The starting design is a 70-residue minibinder that rests its first and third helices against a DUF6932 family protein from Methylobacteriaceae. All structures and outcomes here are computed, so each verdict reflects a predicted interface and no measured affinity.

Target sequence: MRSMAGTKFDYAPLLAPGRHYRHLTEIEDLCVKPFLNSEVRPNLFARLCTFVQTIKSAAICCEILVNGSFLTVKNDPSDVDVALLMDPDVAESLNADQEAIIDAINDNIFIDKVDAFAETLFPIGHASFRLDGNERLWSEQYGSEHNGVYLKGIAVLRVGETDVGLRIRR

Starting design: PPLIDLQELQALLEADDVAAAERMLDEIAAIHAKSPEGPSISWILGVSIAVGFYEFRGDEEKAALFESKR

The predicted pose of the binder on its target:
Amino acid sequence: MRSMAGTKFDYAPLLAPGRHYRHLTEIEDLCVKPFLNSEVRPNLFARLCTFVQTIKSAAICCEILVNGSFLTVKNDPSDVDVALLMDPDVAESLNADQEAIIDAINDNIFIDKVDAFAETLFPIGHASFRLDGNERLWSEQYGSEHNGVYLKGIAVLRVGETDVGLRIRR
Amino acid sequence: PPLIDLQELQALLEADDVAAAERMLDEIAAIHAKSPEGPSISWILGVSIAVGFYEFRGDEEKAALFESKR
């Protein structure tokens, strides 16, 4: 009998456990093109692209982590799960337009069907660093859930100059 | 203050109804032009999303159209 004690994903992941740096074209090749019968995946991908391009155009340096059932064999996911991670100096220096985008992301009103949040990833030694950190943030960065049955892979898009990925490998 | 319905704007852009998307943004901009506080945050988001939408599609003319509204 399979364990029911922890979180269990119903669908096989498309990526091996861990972080996988990808460009949008590679995400399309992985998550859209193989799904010939999905009427929803092309639109989900188009919305992810608008999300990413708007962040790039606003010059918000970050990593954008793509996760959830969009990265599984599920034919018709309902949304794309996204985490946007910034260095502390980027987060501290956002201008008003950039702050409006970040606030809209965290209010879940930015891009429909892109279920996103944005956070700052503090390095060890920073005054705001917390060892027991945000468990959601840790799960997204390692591609797994605490007490989860399965490890999962995530796709990572790098936008501009950022050290976020260096912190995760520690 | 009047707010942009970002979900409706997104639907108009996906339908390539440029005129309707422009009308939505321009009607709010006219109200903001009378305000000493400047444009609302939802309007700024709407312009940014429209620009990003067309930039990704490589439609430089439409992206510039929406960029010019800033």
């Amino acid at each position: 009998m399979r364990s029911m004690a922890g979180t269990k994903f119903d669908y096989a992941p498309l990526l091996a456990p861990g972080r996988h740096y990808r460009h949008l074209t590679e995400i399309e090749d992985l998550c859209v093109k193989p799904f010939l019968n999905s009427e929803v995946r092309p639109n989900l991908f188009a919305r992810l692209c608008t999300f990413v391009q708007t962040i790039k155009s606003a010059a918000i340096c970050c990593e954008i982590l793509v996760n959830g059932s969009f990265l599984t064999v599920k034919n018709d996911p309902s949304d794309v799960d996204v985490a946007l991670l910034m260095d502390p100096d980027v987060a501290e220096s956002l201008n008003a337009d950039q702050e409006a985008i970040i606030d809209a992301i965290n209010d879940n009103i930015f891009i429909d069907k892109v279920d996103a949040f944005a956070e700052t990833l503090f390095p060890i030694g920073h005054a705001s660093f917390r060892l027991d950190g945000n468990e959601r943030l840790w799960s997204e960065q390692y591609g797994s859930e605490h007490n989860g049955v399965y490890l999962k892979g995530i796709a990572v898009l790098r936008v501009g100059e950022t050290d976020v990925g260096l912190r995760i490998r520690r | 203050p009047p707010l942009i319905d970002l979900q409706e704007l997104q639907a108009l852009l996906e339908a390539d109804d440029v005129a309707a998307a422009e009308r939505m943004l321009d009607e709010i901009a006219a109200i903001h032009a009378k305000s000493p506080e400047g444009p609302s945050i939802s309007w700024i988001l709407g312009v940014s999303i429209a620009v990003g939408f067309y930039e990704f599609r490589g439609d430089e003319e439409k992206a510039a159209l929406f960029e010019s509204k800033r």

Helix 1 makes mostly polar contacts. Its Gln7 lies against target Asp112, Gln10 hydrogen-bonds to that residue's backbone, and Glu14 reaches target Asn43 and Arg47. On helix 3, Ile41, Leu45 and Ile49 cover a hydrophobic patch formed by target Ala100, Ile101, Ala104, Phe110 and Ile111. Farther along, binder Glu55 meets target Gln53 and Ser57, while binder Phe56 sits against target Leu24, Cys49 and Gln53.

## Design 1: E14D

What happens when binder Glu14 becomes the shorter aspartate?

Prediction: E14D is expected to be a much weaker binder. Glutamate forms a hydrogen bond with target Asn43 and a salt bridge with Arg47, whereas the variant cannot be placed reliably. The charge is unchanged, so reach or geometry probably matters.

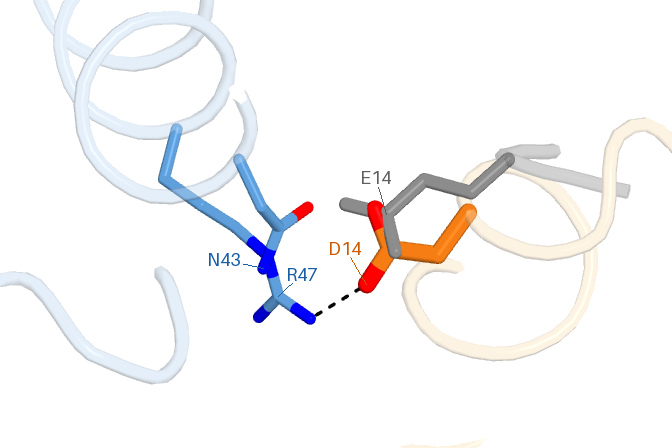
E14D is shown with the old side chain in gray, the new one in orange, and target Asn43 and Arg47 in blue. Throughout, dashed lines are the polar contacts of just the one model drawn; the discussion ignores those that don't recur across predictions.

## Design 2: F53T

How does threonine compare with the binder's Phe53 on helix 3?

Prediction: F53T brings a large predicted loss. The ring only grazes target Thr50, yet without it the binder's position becomes uncertain. So light a contact hardly explains the result; the ring may also support the binder's own fold.

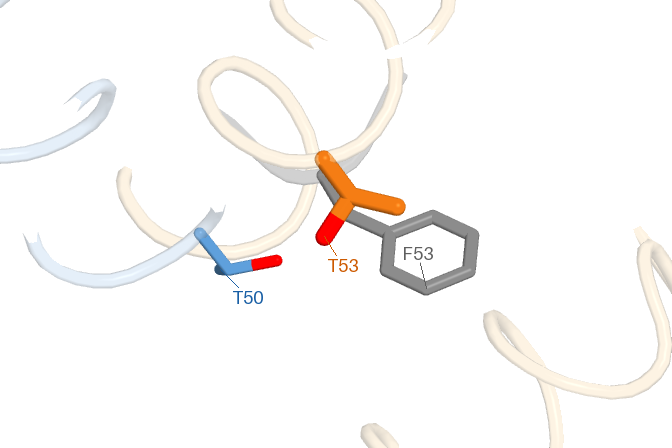
F53T is shown beside target Thr50.

## Design 3: F56V

What does valine do in place of binder Phe56?

Prediction: F56V is predicted to weaken binding. Phenylalanine lies across target Leu24, Cys49 and Gln53, and no dependable arrangement emerges with valine. Although still hydrophobic, valine probably cannot cover this surface as a broad ring does.

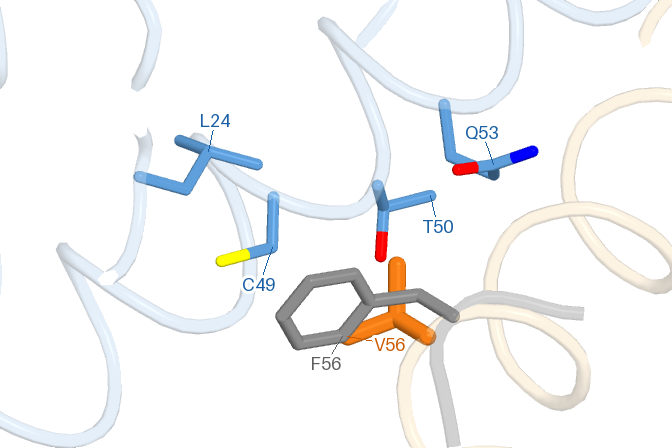
F56V appears with target Leu24, Cys49, Thr50 and Gln53.

## Design 4: Q7K

What if Gln7 on binder helix 1 becomes lysine?

Prediction: Q7K is predicted to bind more tightly. Both side chains rest against target Asp112. No salt bridge appears, but a positive charge near that acidic residue plausibly helps. Q7K is carried forward into the parent sequence, the best design so far and the basis for the next comparison.

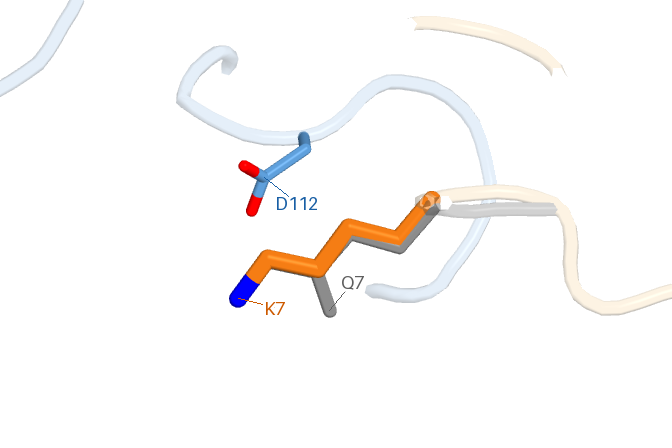
Q7K is shown next to target Asp112.

## Design 5: Q10N

How does shortening binder Gln10 to asparagine affect the interface?

Prediction: Q10N is a far poorer predicted binder. In the parent sequence, this helix 1 glutamine leans on target Arg47 and hydrogen-bonds to the Asp112 backbone. The variant has no well-defined placement, perhaps because the same amide on a shorter arm cannot reach those partners.

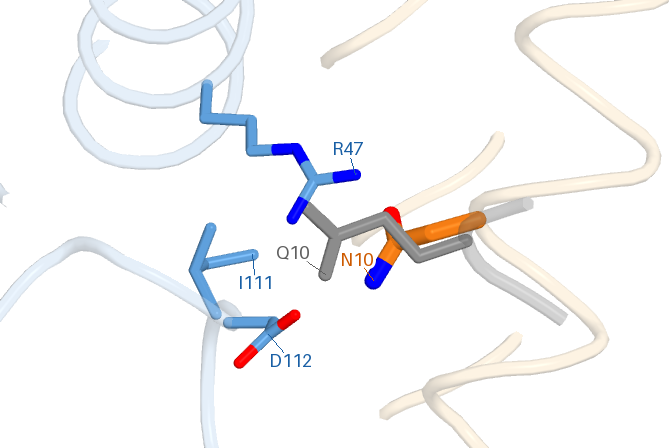
Q10N appears with target Arg47, Ile111 and Asp112.

## Design 6: L45V

What follows from putting valine at binder Leu45, over the hydrophobic patch?

Prediction: L45V is predicted to strengthen binding greatly. Valine keeps leucine's contacts with target Ala100, Ile101, Ala104 and Phe110. In addition, binder Leu6 now meets target Ile109, and binder Ser48 meets target Ile101. The smaller side chain may let both helices settle closer. L45V joins Q7K in the parent sequence.

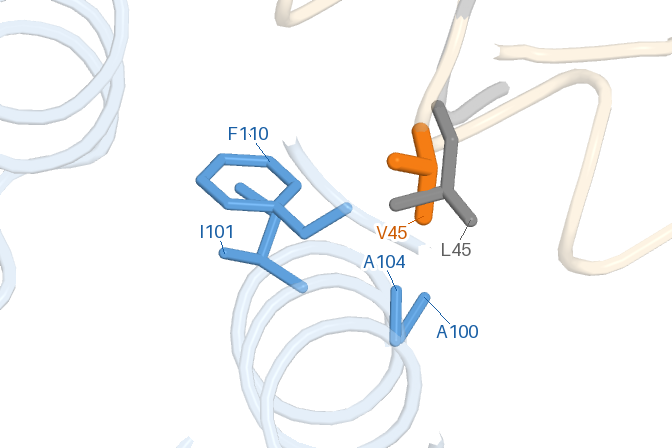
L45V is shown among target Ala100, Ile101, Ala104 and Phe110.

## Design 7: R57T

What is the effect of threonine at Arg57 on binder helix 3?

Prediction: R57T is predicted to bind much more weakly. Arginine just brushes target Ala46 and Thr50; threonine holds no consistent contact, and the binder shifts. The long side chain may help set the binder's orientation, though its faint contacts leave the cause unclear.

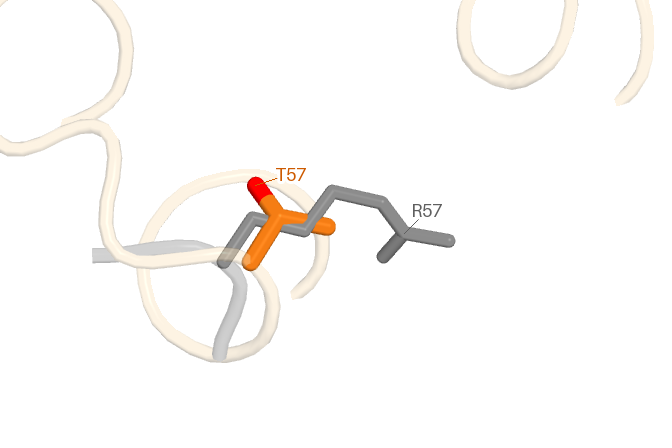
R57T is shown with the old binder overlaid on the new pose and no target residue near enough to draw.

## Design 8: F56E

How does the binder fare with glutamate replacing Phe56?

Prediction: The predicted loss for F56E is large. The ring that covers target Leu24, Cys49 and Gln53 is gone, and the complex has no reliable arrangement. A carboxylate is costly to take out of water, and these uncharged residues likely offer little in return.

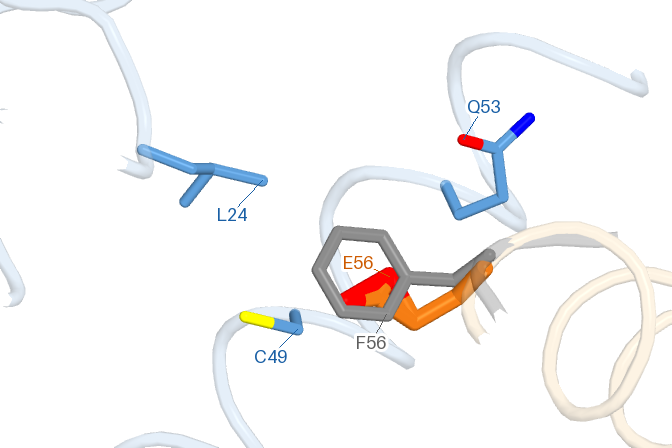
F56E is overlaid on the parent's pose beside target Leu24, Cys49 and Gln53.

## Design 9: R70G

What happens if the binder's terminal loop residue, Arg70, becomes glycine?

Prediction: R70G is expected to be a far weaker binder. Arginine forms a salt bridge with target Asp97. Glycine has no side chain to offer, and the binding position becomes uncertain, suggesting that the charge pair helps anchor the binder.

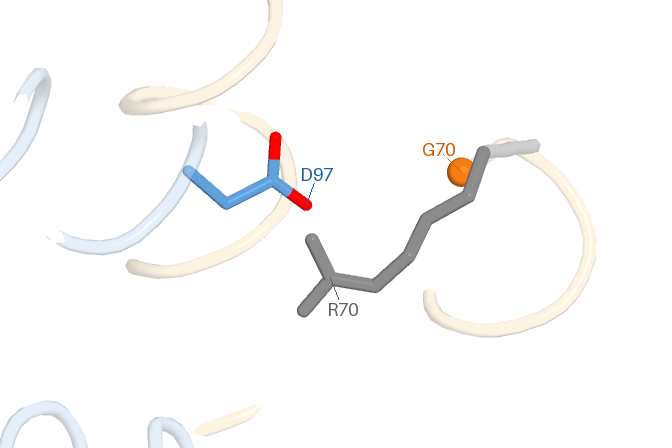
R70G is placed on the parent's pose with target Asp97.

## Design 10: E14L

What does hydrophobic leucine do at binder Glu14?

Prediction: E14L is predicted to weaken binding sharply. The salt bridge to target Arg47 disappears, and leucine finds no lasting partner. The binder also moves, and its Ser48 loses contact with target Ile101. The polar link on helix 1 may therefore help position helix 3.

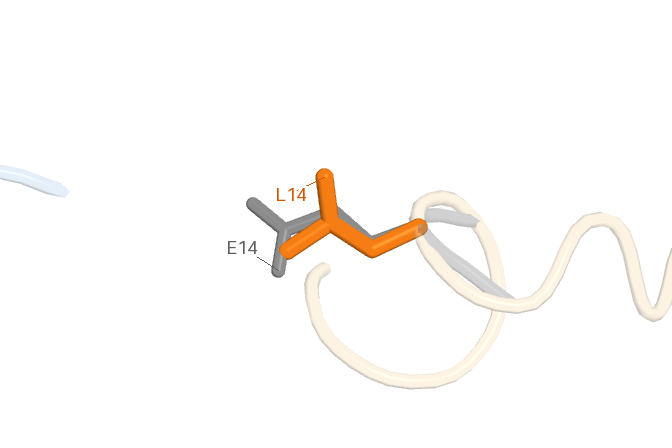
E14L is shown with the old binder superimposed on the new pose and no target residue within drawing range.

## Design 11: E14N

And if binder Glu14 becomes asparagine, polar but neutral?

Prediction: E14N is a poorer predicted binder. The salt bridge with target Arg47 dwindles to a glancing touch. Together, the mutations here suggest a need for both glutamate's length and its charge, though the contacts do not explain why aspartate costs its parent more than asparagine does.

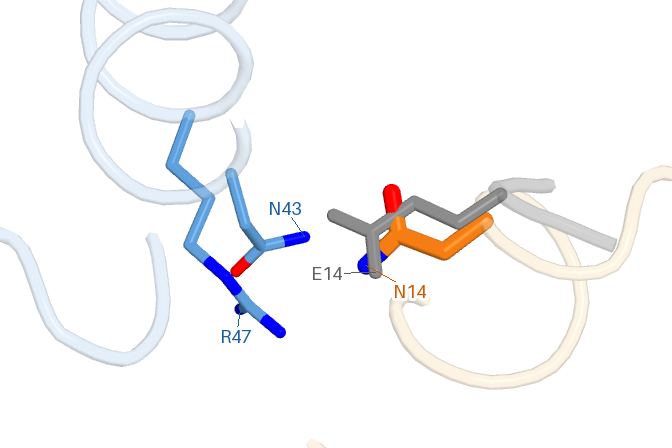
E14N appears with target Asn43 and Arg47.

## Design 12: F56S

How does a small serine compare with binder Phe56?

Prediction: F56S is predicted to bind far more weakly. Without the ring against target Leu24, Cys49 and Gln53, the binder has no clear resting place. Serine presumably supplies too little nonpolar surface.

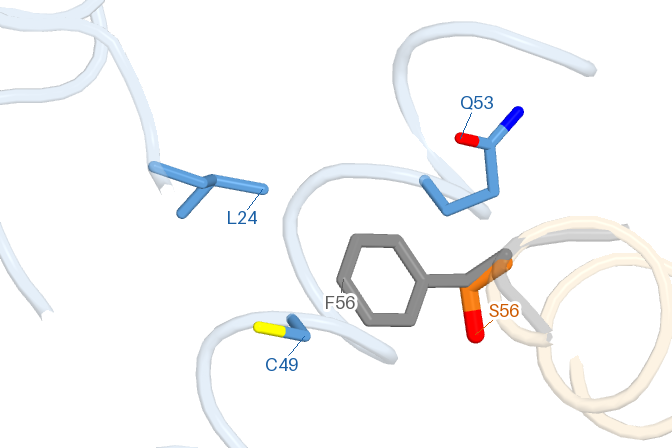
F56S is set on the parent's pose near target Leu24, Cys49 and Gln53.

## Design 13: R70H

What changes when histidine takes the place of binder Arg70?

Prediction: R70H gives a large predicted loss. The parent's salt bridge to target Asp97 gives way to an uncertain complex. Histidine is shorter and mostly uncharged at neutral pH, so, like glycine, it probably cannot sustain that pairing.

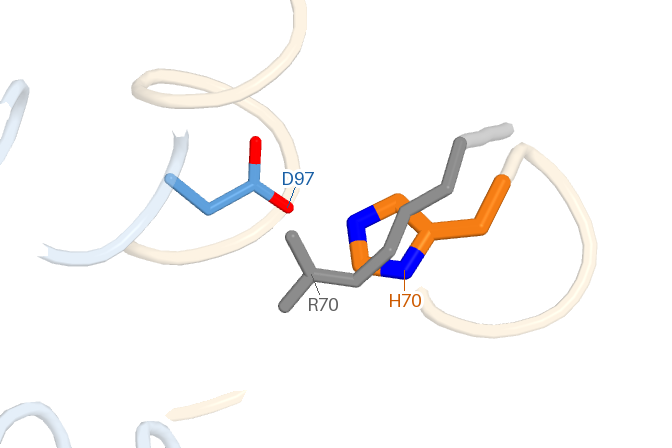
R70H is overlaid on the parent's pose with target Asp97.

## Design 14: E55S

What comes of trimming Glu55 on binder helix 3 to serine?

Prediction: E55S is a better predicted binder. Serine still touches target Gln53 but gives up the hydrogen bond to target Ser57. The contacts do not explain the gain, although seating a charged side chain here may cost more than that bond repays. E55S joins Q7K and L45V in the parent sequence.

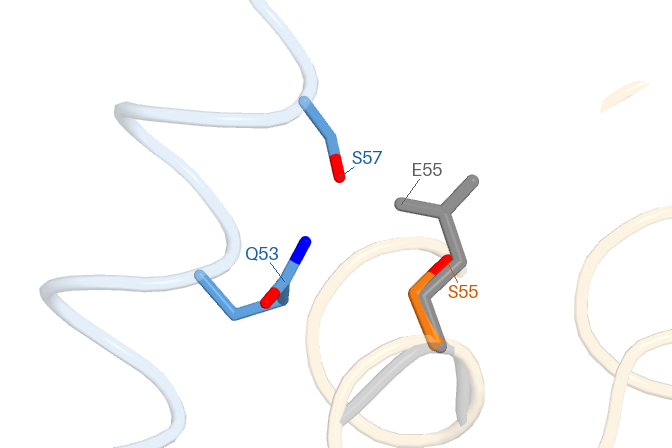
E55S is shown with target Gln53 and Ser57.

## Design 15: F56E

How does glutamate at binder Phe56 fare now that its neighbor is Ser55?

Prediction: F56E is again expected to be a much weaker binder. The parent's ring still covers target Leu24, Cys49 and Gln53, while the variant cannot be placed with confidence. Repulsion from binder Glu55 is thus unlikely to account for the earlier loss.

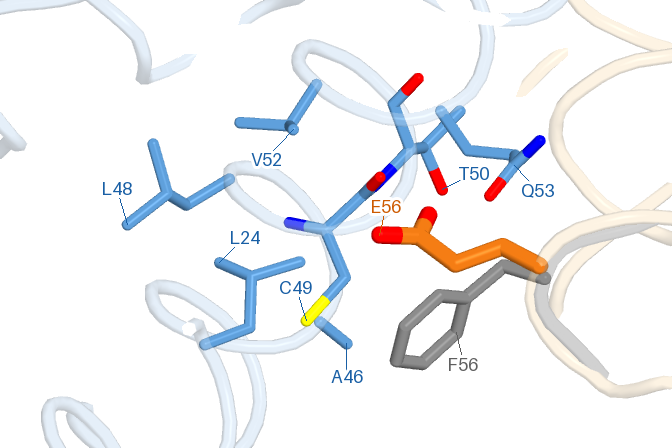
F56E is laid on the parent's pose among target residues including Leu24, Cys49 and Gln53.

## Design 16: F56K

What about a positive charge, lysine, at binder Phe56?

Prediction: F56K is predicted to weaken binding greatly. No trustworthy arrangement replaces the ring's packing with target Leu24, Cys49 and Gln53. This surface appears to suit neither sign of charge.

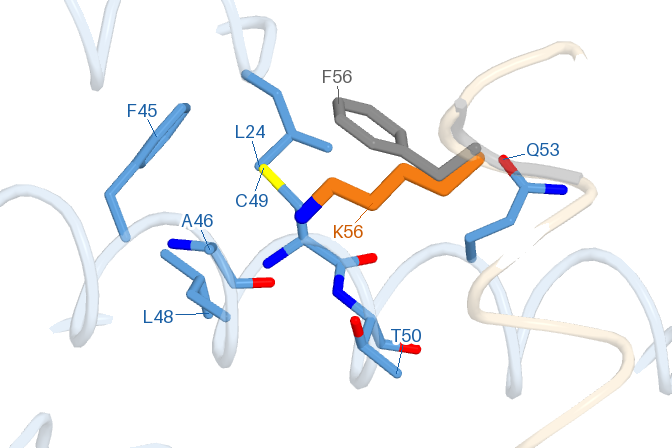
F56K is placed on the parent's pose near target residues including Leu24, Phe45, Cys49 and Gln53.

## Design 17: F56I

How does isoleucine, branched and hydrophobic, compare with binder Phe56?

Prediction: F56I is a much poorer predicted binder. The contacts with target Leu24, Cys49 and Gln53 again give way to an ill-defined complex. As with valine, hydrophobicity alone seems insufficient, pointing to the ring's size and flat shape.

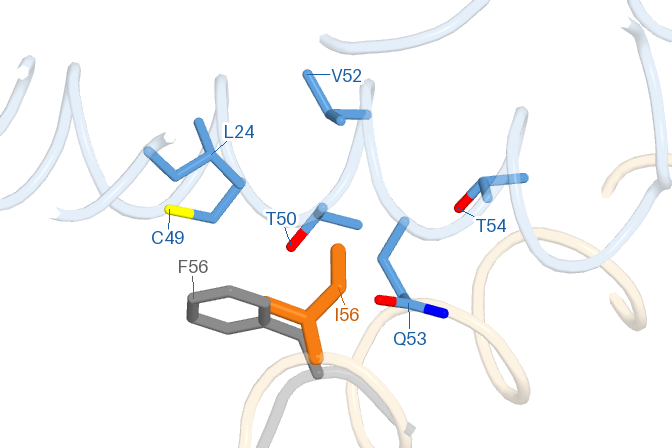
F56I is overlaid on the parent's pose with target residues including Leu24, Cys49 and Gln53.

## The best design and what the target favors

The best design overall is Q7K+L45V+E55S. It has a confidently modelled interface and is predicted to bind far more tightly than the starting design.

Final sequence: PPLIDLKELQALLEADDVAAAERMLDEIAAIHAKSPEGPSISWIVGVSIAVGFYSFRGDEEKAALFESKR

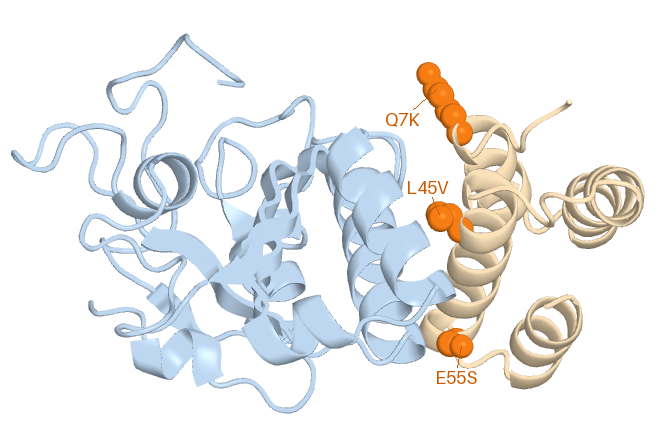
The whole final complex shows the target in pale blue and the binder in pale orange, with the side chains of Q7K+L45V+E55S as orange spheres.

The predictions favor a hydrophobic face on binder helix 3. Compact valine suits position 45 better than leucine, flanked by Ile41, Ile44 and Ile49, which contact the target but are not varied here. Binder position 56 favors phenylalanine against target Leu24, Cys49 and Gln53 over every small, branched or charged replacement tried. Next to it, serine is preferred to glutamate at position 55.

Around that face, the predictions favor long polar side chains with matching partners: binder Lys7 by target Asp112, binder Gln10 and Glu14 at target Arg47, and binder Arg70 paired with target Asp97. They argue against shortening Gln10 or Glu14 and against removing the charge from Glu14 or Arg70. They also disfavor threonine at binder Phe53 or Arg57, however lightly those residues seem to touch the target.